User: The target is a DUF3152 domain-containing protein from Actinomycetota: MKSSGKFDNTTLNLNAAGSSGTLRTYTVRTETSSGLDANKVAAQIAAVLNDPRSWTGKGSVRFALVAEPAKASFTITLASPVTAAKSCAITSGTCLVGTEVVLDALAWKNTAATYGSDAAGWQSYLVNHGVGTALGKKPANCAKAGKPAPVMMAQQATLGGCAANAWPYP

The starting binder is a nanobody: QVQLQESGGGLVQAGGSLRLSCAASGTLVSIDSSGWYRQAPGKEREFVATIDSTGYTVYADSVKGRFTISRDNAKNTVYLQMNSLKPEDTAVYYCAVRPVSDYRTVYWGQGTQVTVSS

Computed backbone of the complex, before any changes:
């Protein structure tokens, strides 16, 4: 995947699910060389963040998608591996730079072996893990074999005996 | 804390080869992702190559086909094989590591000088 250094921002506005919790506005952009459609990706991310298994599930936070970057409290950027390596130094599918959650666009397109054929689960993991870093959630490891992996665990290479899990509150 | 030690730099003639090593030590459980960056005098540090925990590699266009990044997880060591070296490859080469247990932190080595004579 080539690096263009140019981005398409979503044109979508989507309300947060529910009425309780701190409202966090965000926007989504995709690097033009990734071949990802910014609106399709943004709609998928919004569906993940509004799912009751996501960070919103305990009523402390809600997520509203905004089309205007100036109205966003954070940005989710899908970047080519080269662009991500320039801004994040090195990445494990996600990194946080200031208020920008950088997701590796190639990782988005290529389901990790630990997720088998579950592309949607893998993409949901990338979203929840990346947004978790923006919420200040700390890294985690597999605590007990056979249990769902913590969403804040790196899950692309190994699960440490845990089951693959994309959700903070599964 | 993670400590990184680069080695393998030096002076080589154009067309030659060098192999850089970066050994990680400390309380590191495993390397999540790692990479090599370089900085020539008067220039900004630039990306050279990265390798993630699955073995997926990314290269800067200027080094594709000449450089190969690899890792040995048992030794917590990252390598950069540099072939067909050019004078423009002259720089201080820095290892960068993101450990699994502290994946939000990138640790940097002290750097090793590579000089390619024409």
């Amino acid at each position: 995947m080539k690096s263009s250094g140019k981005f398409d921002n979503t044109t979508l506005n989507l309300n947060a699910a529910g009425s309780s919790g701190t409202l966090r506005t965000y926007t989504v952009r995709t690097e033009t060389s990734s071949g990802l459609d910014a609106n399709k990706v943004a709609a998928q991310i919004a569906a993940v963040l509004n799912d009751p298994r996501s960070w919103t599930g305990k009523g402390s936070v809600r997520f509203a998608l905004v089309a205007e970057p100036a109205k966003a409290s954070f940005t989710i950027t899908l970047a080519s591996p080269v662009t991500a390596a320039k801004s994040c130094a090195i990445t494990s599918g996600t990194c946080l730079v200031g208020t920008e959650v950088v997701l590796d666009a190639l990782a988005w397109k290529n389901t990790a072996a630990t997720y088998g054929s579950d592309a949607a689960g893998w993409q949901s993991y990338l979203v929840n893990h990346g947004v978790g870093t923006a919420l200040g959630k700390k890294p985690a490891n597999c605590a007990k074999a056979g249990k769902p992996a913590p969403v804040m665990m790196a899950q692309q290479a190994t699960l440490g005996g845990c089951a693959a899990n994309a959700w903070p509150y599964p | 804390q993670v400590q990184l030690q680069e080695s393998g730099g030096g002076l080589v003639q154009a067309g030659g080869s060098l192999r850089l090593s970066c050994a990680a030590s400390g309380t590191l459980v495993s390397i999540d992702s790692s990479g090599w960056y370089r900085q020539a005098p008067g220039k900004e540090r630039e990306f050279v190559a990265t390798i993630d925990s699955t073995g997926y590699t990314v290269y800067a266009d200027s080094v594709k086909g000449r450089f190969t990044i690899s890792r040995d997880n048992a030794k917590n060591t990252v390598y950069l094989q540099m072939n067909s070296l050019k004078p423009e490859d002259t720089a201080v080469y820095y290892c960068a590591v993101r450990p699994v247990s502290d994946y939000r932190t990138v640790y940097w080595g002290q750097g090793t000088q590579v000089t390619v004579s024409s």

Where is the site?

Advisor: It includes target helix residues P81, V82, A85, K86, H129 and T133, the loop from C88 to S92, the following strand, and loop residues such as P139, M152 and Q156. Numbering is sequential along each chain, with no antibody scheme. All structures and binding effects here are computed predictions, not laboratory measurements.

User: What's the predicted outcome of S53E in the binder's CDR2 with V100I in CDR3?

Advisor: The starting binder has no reliable placement, so neither old residue has known contacts. No meaningful shift is predicted. The variant is equally hard to place, and the start remains the working design.

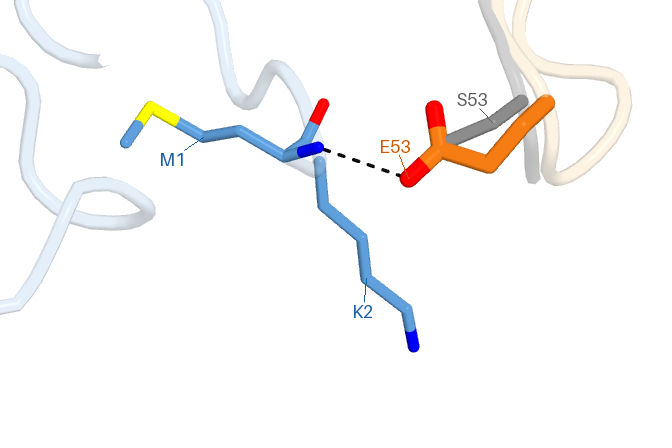
S53E near target M1 and K2, designs overlaid, with the old side chain gray, the new one orange and target residues blue. Throughout, dashed lines are the polar contacts of just the one model drawn; some don't hold up in repeat predictions, and the text doesn't count them.

User: Briefly, what is the expected effect of G35R in CDR1 with R104K in CDR3?

Advisor: Again the old contacts are unknown. Binding is expected to diminish, and no dependable pose emerges to explain why.

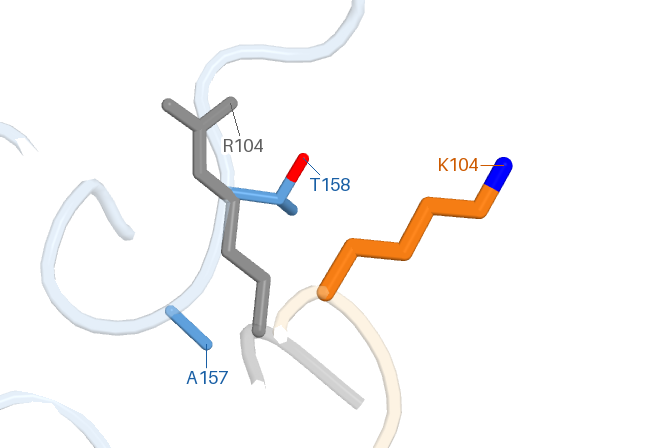
R104K near target A157 and T158, designs overlaid.

User: True or false: Y56W in CDR2 with V100A would outperform the working design.

Advisor: Neither old residue has an established partner. False, it is predicted to underperform. Its placement stays uncertain, leaving the cause open.

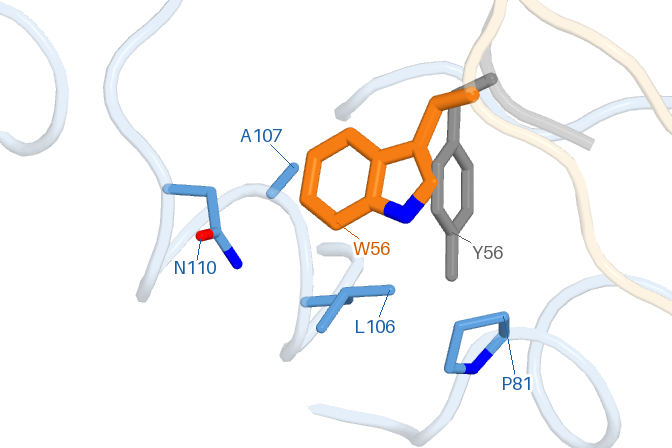
Y56W near target P81, L106, A107 and N110.

User: How does predicted binding fare under S53E with Y56R?

Advisor: The serine and tyrosine have no assignable contacts. Predicted binding improves, making this the working design. A credible pose appears: binder E53 rests against target A157, while binder R56 forms a salt bridge with target D104 and touches target L106. That charge pairing may anchor CDR2, though neither substitution is tested alone.

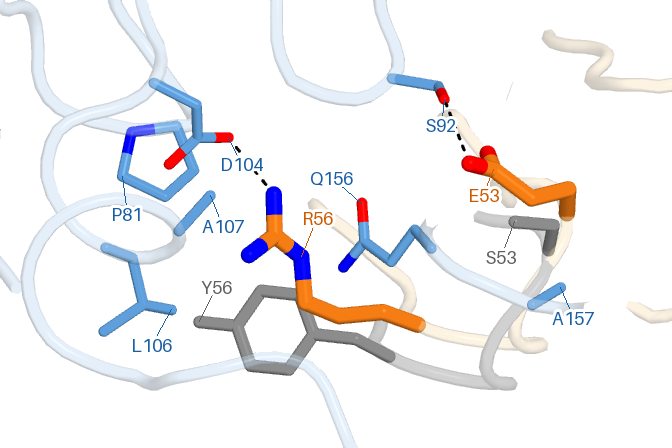
Y56R and S53E near target D104, L106 and A157.

User: Following V58K in CDR2 and R98L in CDR3, how does the binder compare?

Advisor: Binder V58 sits against target P81 and V82, and binder R98 grazes target I90, T91, S92 and T94. The variant is predicted to bind far worse. It loses its defined pose, perhaps because lysine suits the nonpolar patch poorly, or because leucine cannot offer the loop arginine's hydrogen bonds.

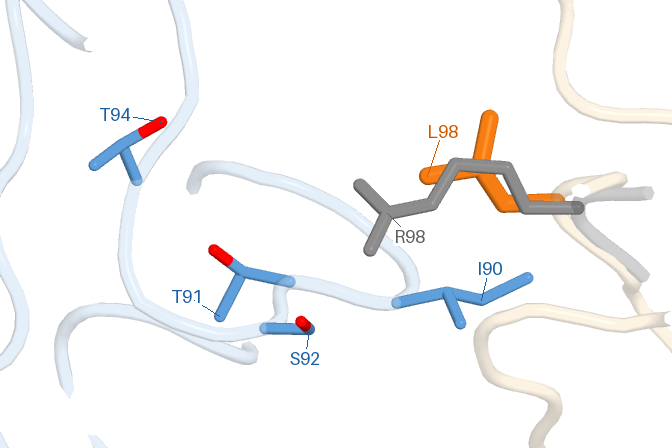
R98L near target I90, T91, S92 and T94, designs overlaid.

User: What's the predicted outcome of S34L with G35R?

Advisor: Both small CDR1 residues lightly touch target I90. A large reduction is predicted. No trustworthy pose remains, and the added bulk may crowd the target loop.

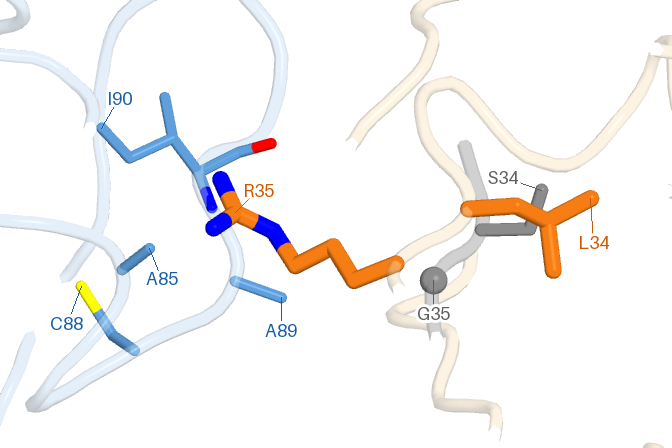
G35R and S34L near target A85, C88, A89 and I90.

User: What effect is expected from G35M with E53H?

Advisor: Binder G35 brushes target I90, and binder E53 lies against target A157. Binding is expected to diminish sharply. The placement becomes uncertain. Every design that enlarges binder G35 fares worse, suggesting limited room, but each carries another substitution.

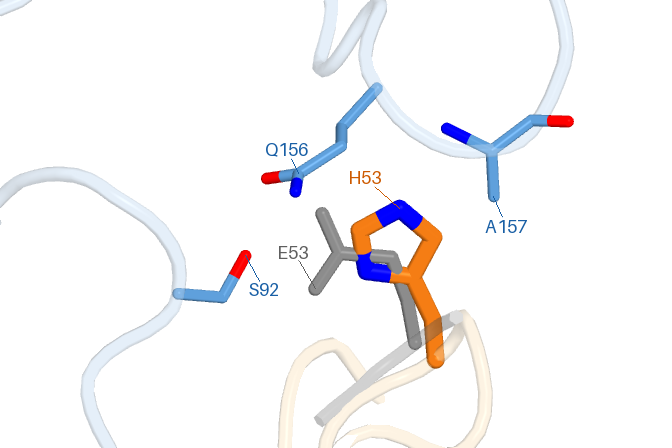
E53H near target S92, Q156 and A157, designs overlaid.

User: True or false: S34R with D52E in CDR2 would outperform the working design.

Advisor: Binder S34 skims target I90, and binder D52 contacts target S92. False, they are predicted to roughly tie, so the working design stays. Binder R34 finds no stable partner. Binder E52 contacts target T91 and S92, hydrogen bonding to the threonine, and binder D32 gains a hydrogen bond to target Q156. Repulsion between binder E52 and nearby target D104 may offset those gains.

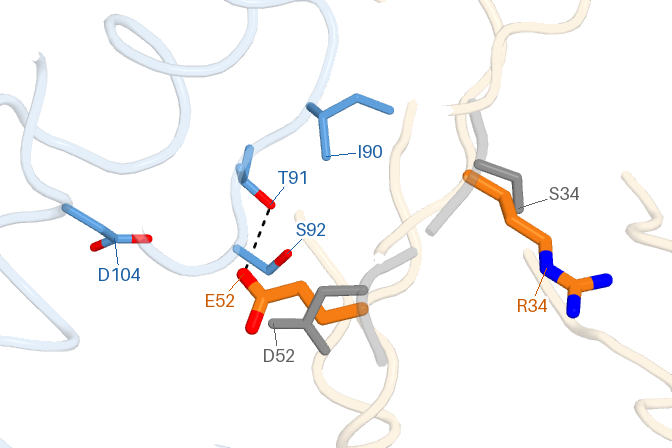
D52E and S34R near target I90, T91, S92 and D104.

User: How does predicted binding fare under A96M with V100I, both in CDR3?

Advisor: Binder A96 rests on target I90, while binder V100 has no consistent contact. Predicted binding improves greatly, and this becomes the working design. Binder M96 and S33 now meet target A89, binder I100 grazes target P139, and binder E53 moves from target A157 to T91 and S92. Methionine's long, flexible side chain may seat the target loop more snugly, although the credit belongs to the pair.

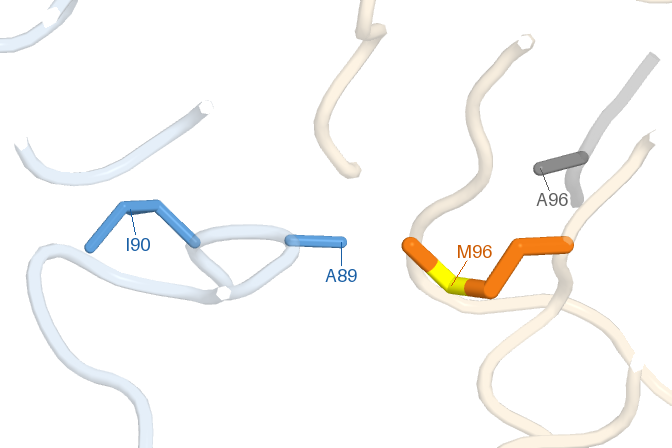
A96M near target A89 and I90.

User: Following S33R in CDR1 and Y103I in CDR3, how does the binder compare?

Advisor: Binder S33 touches target A89 and hydrogen bonds to target T91 and the I90 backbone. Binder Y103 nestles among target H129, T133, P139 and M152, hydrogen bonding to the methionine's backbone. Modelled binding is far worse. No reliable pose survives. Arginine may disrupt serine's close polar fit, and isoleucine may fill the ring's space poorly.

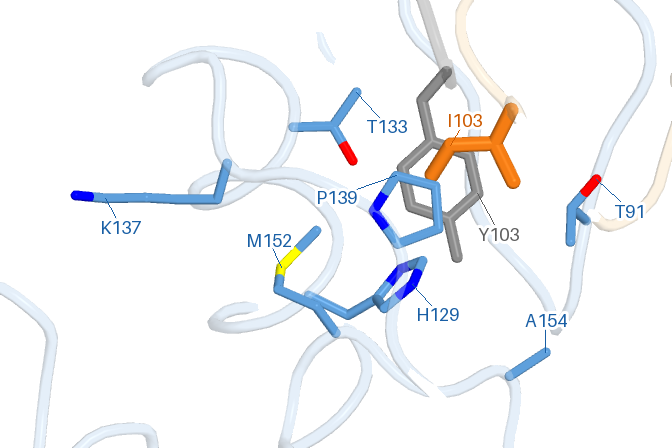
Y103I near target H129, T133, P139 and M152.

User: What's the predicted outcome of S34V with R56D?

Advisor: In the working design, binder S34 just reaches target A89, and binder R56 only brushes target L106. A large reduction is predicted. The pose becomes unreliable, which such light contacts hardly explain. Aspartate might be repelled by target D104, or branched valine might disturb CDR1.

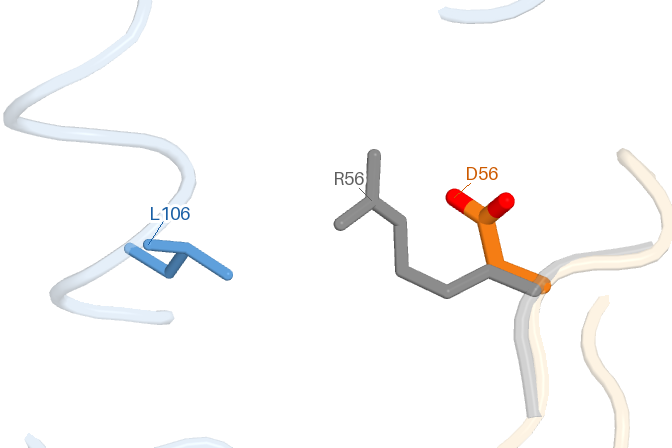
R56D near target L106, designs overlaid.

User: What is the expected effect of V58T with Y59A in CDR2?

Advisor: Binder V58 lies against target P81, V82 and A85, and binder Y59 grazes target V82. Binding is expected to diminish. Alanine keeps that light touch, while threonine retains target P81 and V82 but loses A85. A hydroxyl probably suits this nonpolar patch less than valine's methyl, though removing the tyrosine ring may also matter.

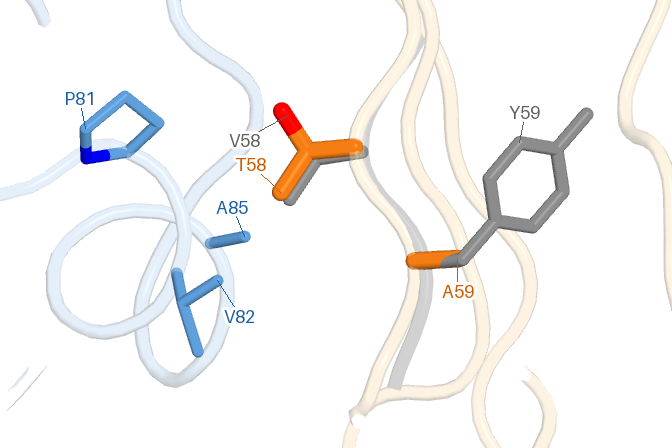
V58T and Y59A near target P81, V82 and A85.

User: True or false: V58P with S101N in CDR3 would outperform the working design.

Advisor: Binder V58 covers that same patch, and binder S101 skims target P139. False, it is predicted to underperform by a wide margin. Both replacements keep those contacts, although binder E53 no longer rests on target S92. The contacts explain little, but proline may strain the binder's backbone.

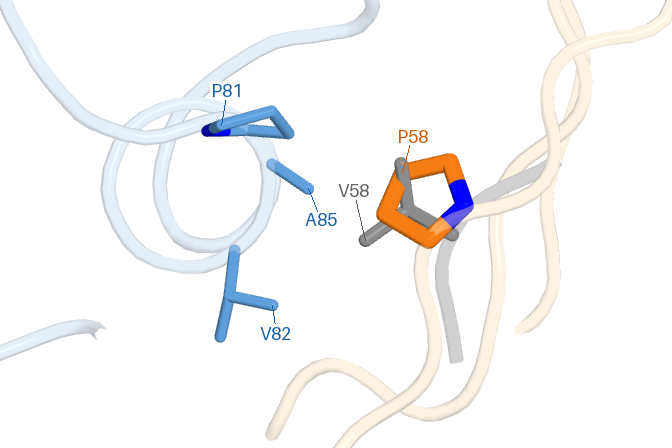
V58P near target P81, V82 and A85.

User: How does predicted binding fare under D102E with R104K in CDR3?

Advisor: Binder D102 brushes target P139, and binder R104 hydrogen bonds to the backbone of target T133 and A134. Predicted binding weakens. Glutamate keeps the light contact, but lysine loses those bonds and merely grazes target L96. With both charges preserved, arginine's broad hydrogen-bonding group may be what is missed.

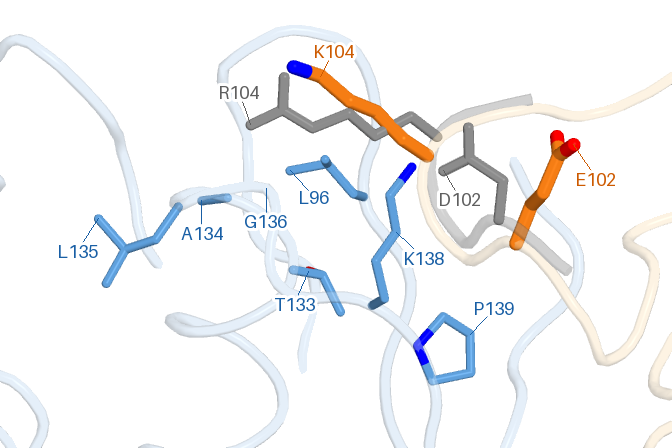
R104K and D102E near target L96, T133, A134 and P139.

User: Following T54G in CDR2 and Y103F, how does the binder compare?

Advisor: Binder T54 contacts target Q156 and A157, while binder Y103 occupies its pocket, bonded to the target M152 backbone. The variant is predicted to bind better and becomes the working design. Binder F103 loses that hydrogen bond but keeps the ring's neighbours and adds target K138. Binder G54 only skims target A157, and binder R56 now touches and hydrogen bonds to target Q156. The ring may matter more than its hydroxyl, and glycine may let CDR2 settle, but their contributions cannot be separated.

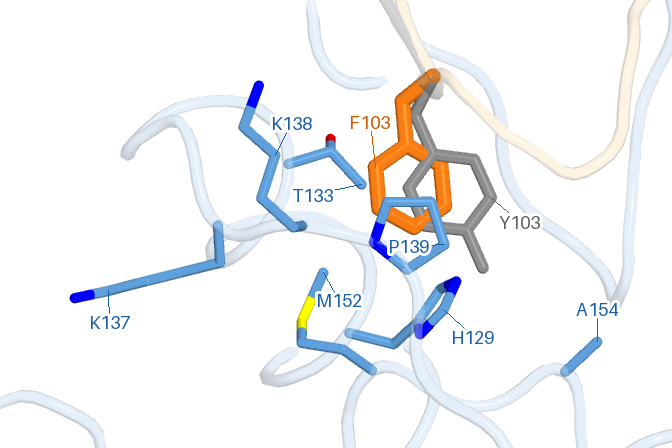
Y103F near target H129, T133, K138, P139 and M152.

User: What's the predicted outcome of S34M with F103Y?

Advisor: Binder S34 lightly touches target A89, and binder F103 sits among target H129, T133, K138, P139 and M152. A large reduction is predicted. Tyrosine regains its backbone bond but loses target H129 and K138, and binder M34 finds no lasting partner. Binder D32 gains a hydrogen bond to target T91, while binder E53 loses its hold on target T91 and S92. Tyrosine serves in earlier working designs, so methionine may be unsettling the loop contacts, though its effect is not isolated.

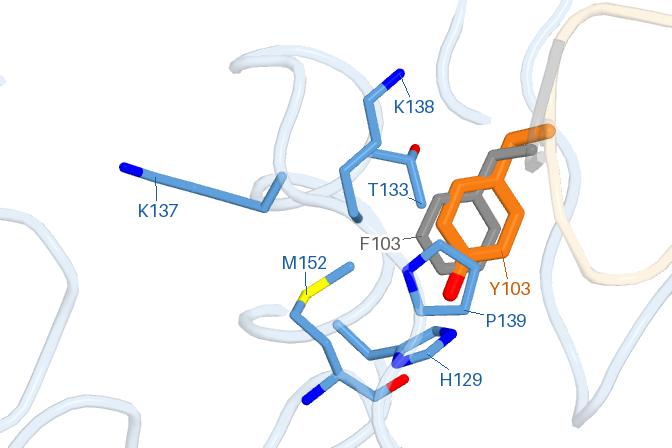
F103Y near target H129, T133, K138, P139 and M152.

User: Which design is best overall?

Advisor: The one carrying S53E, T54G, Y56R, A96M, V100I and Y103F: QVQLQESGGGLVQAGGSLRLSCAASGTLVSIDSSGWYRQAPGKEREFVATIDEGGRTVYADSVKGRFTISRDNAKNTVYLQMNSLKPEDTAVYYCMVRPISDFRTVYWGQGTQVTVSS

It is predicted to bind far better than the start, with a confidently modelled interface.

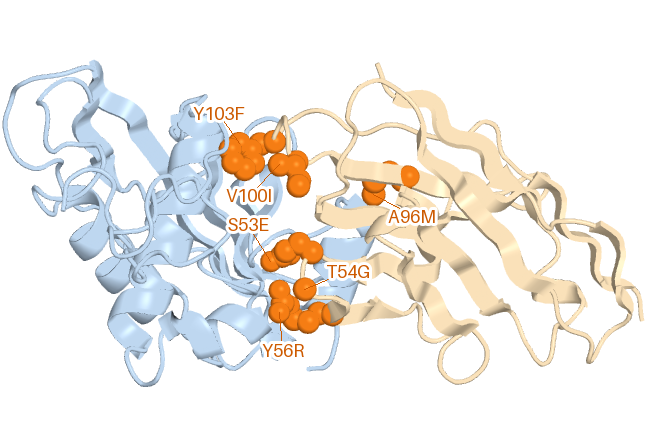
The whole final complex, with the target pale blue, the binder pale orange and side chains that differ from the start as orange spheres.

User: What does this target want from a binder?

Advisor: The predictions favor a close fit around the target loop from A89 to S92. Small polar S33, acidic E53 and basic R98 on the binder supply hydrogen bonds there, while its D32 and hydrophobic M96 add packing.

The target helix from P81 to K86 suits nonpolar valine at binder position 58, supported by binder T50 and framework aromatics Y37 and F47. The pocket lined by target H129, T133, P139 and M152 favors an aromatic ring at binder position 103. Arginines at binder positions 56 and 104 reach target Q156 and L96, respectively.

Because the substitutions come in pairs, the cautions are tentative. On the binder, the predictions favor avoiding bulk at 33 and 35, larger hydrophobic residues at 34, negative charge at 56, polar residues or proline at 58, and loss of the ring at 103 or the arginines at 98 and 104.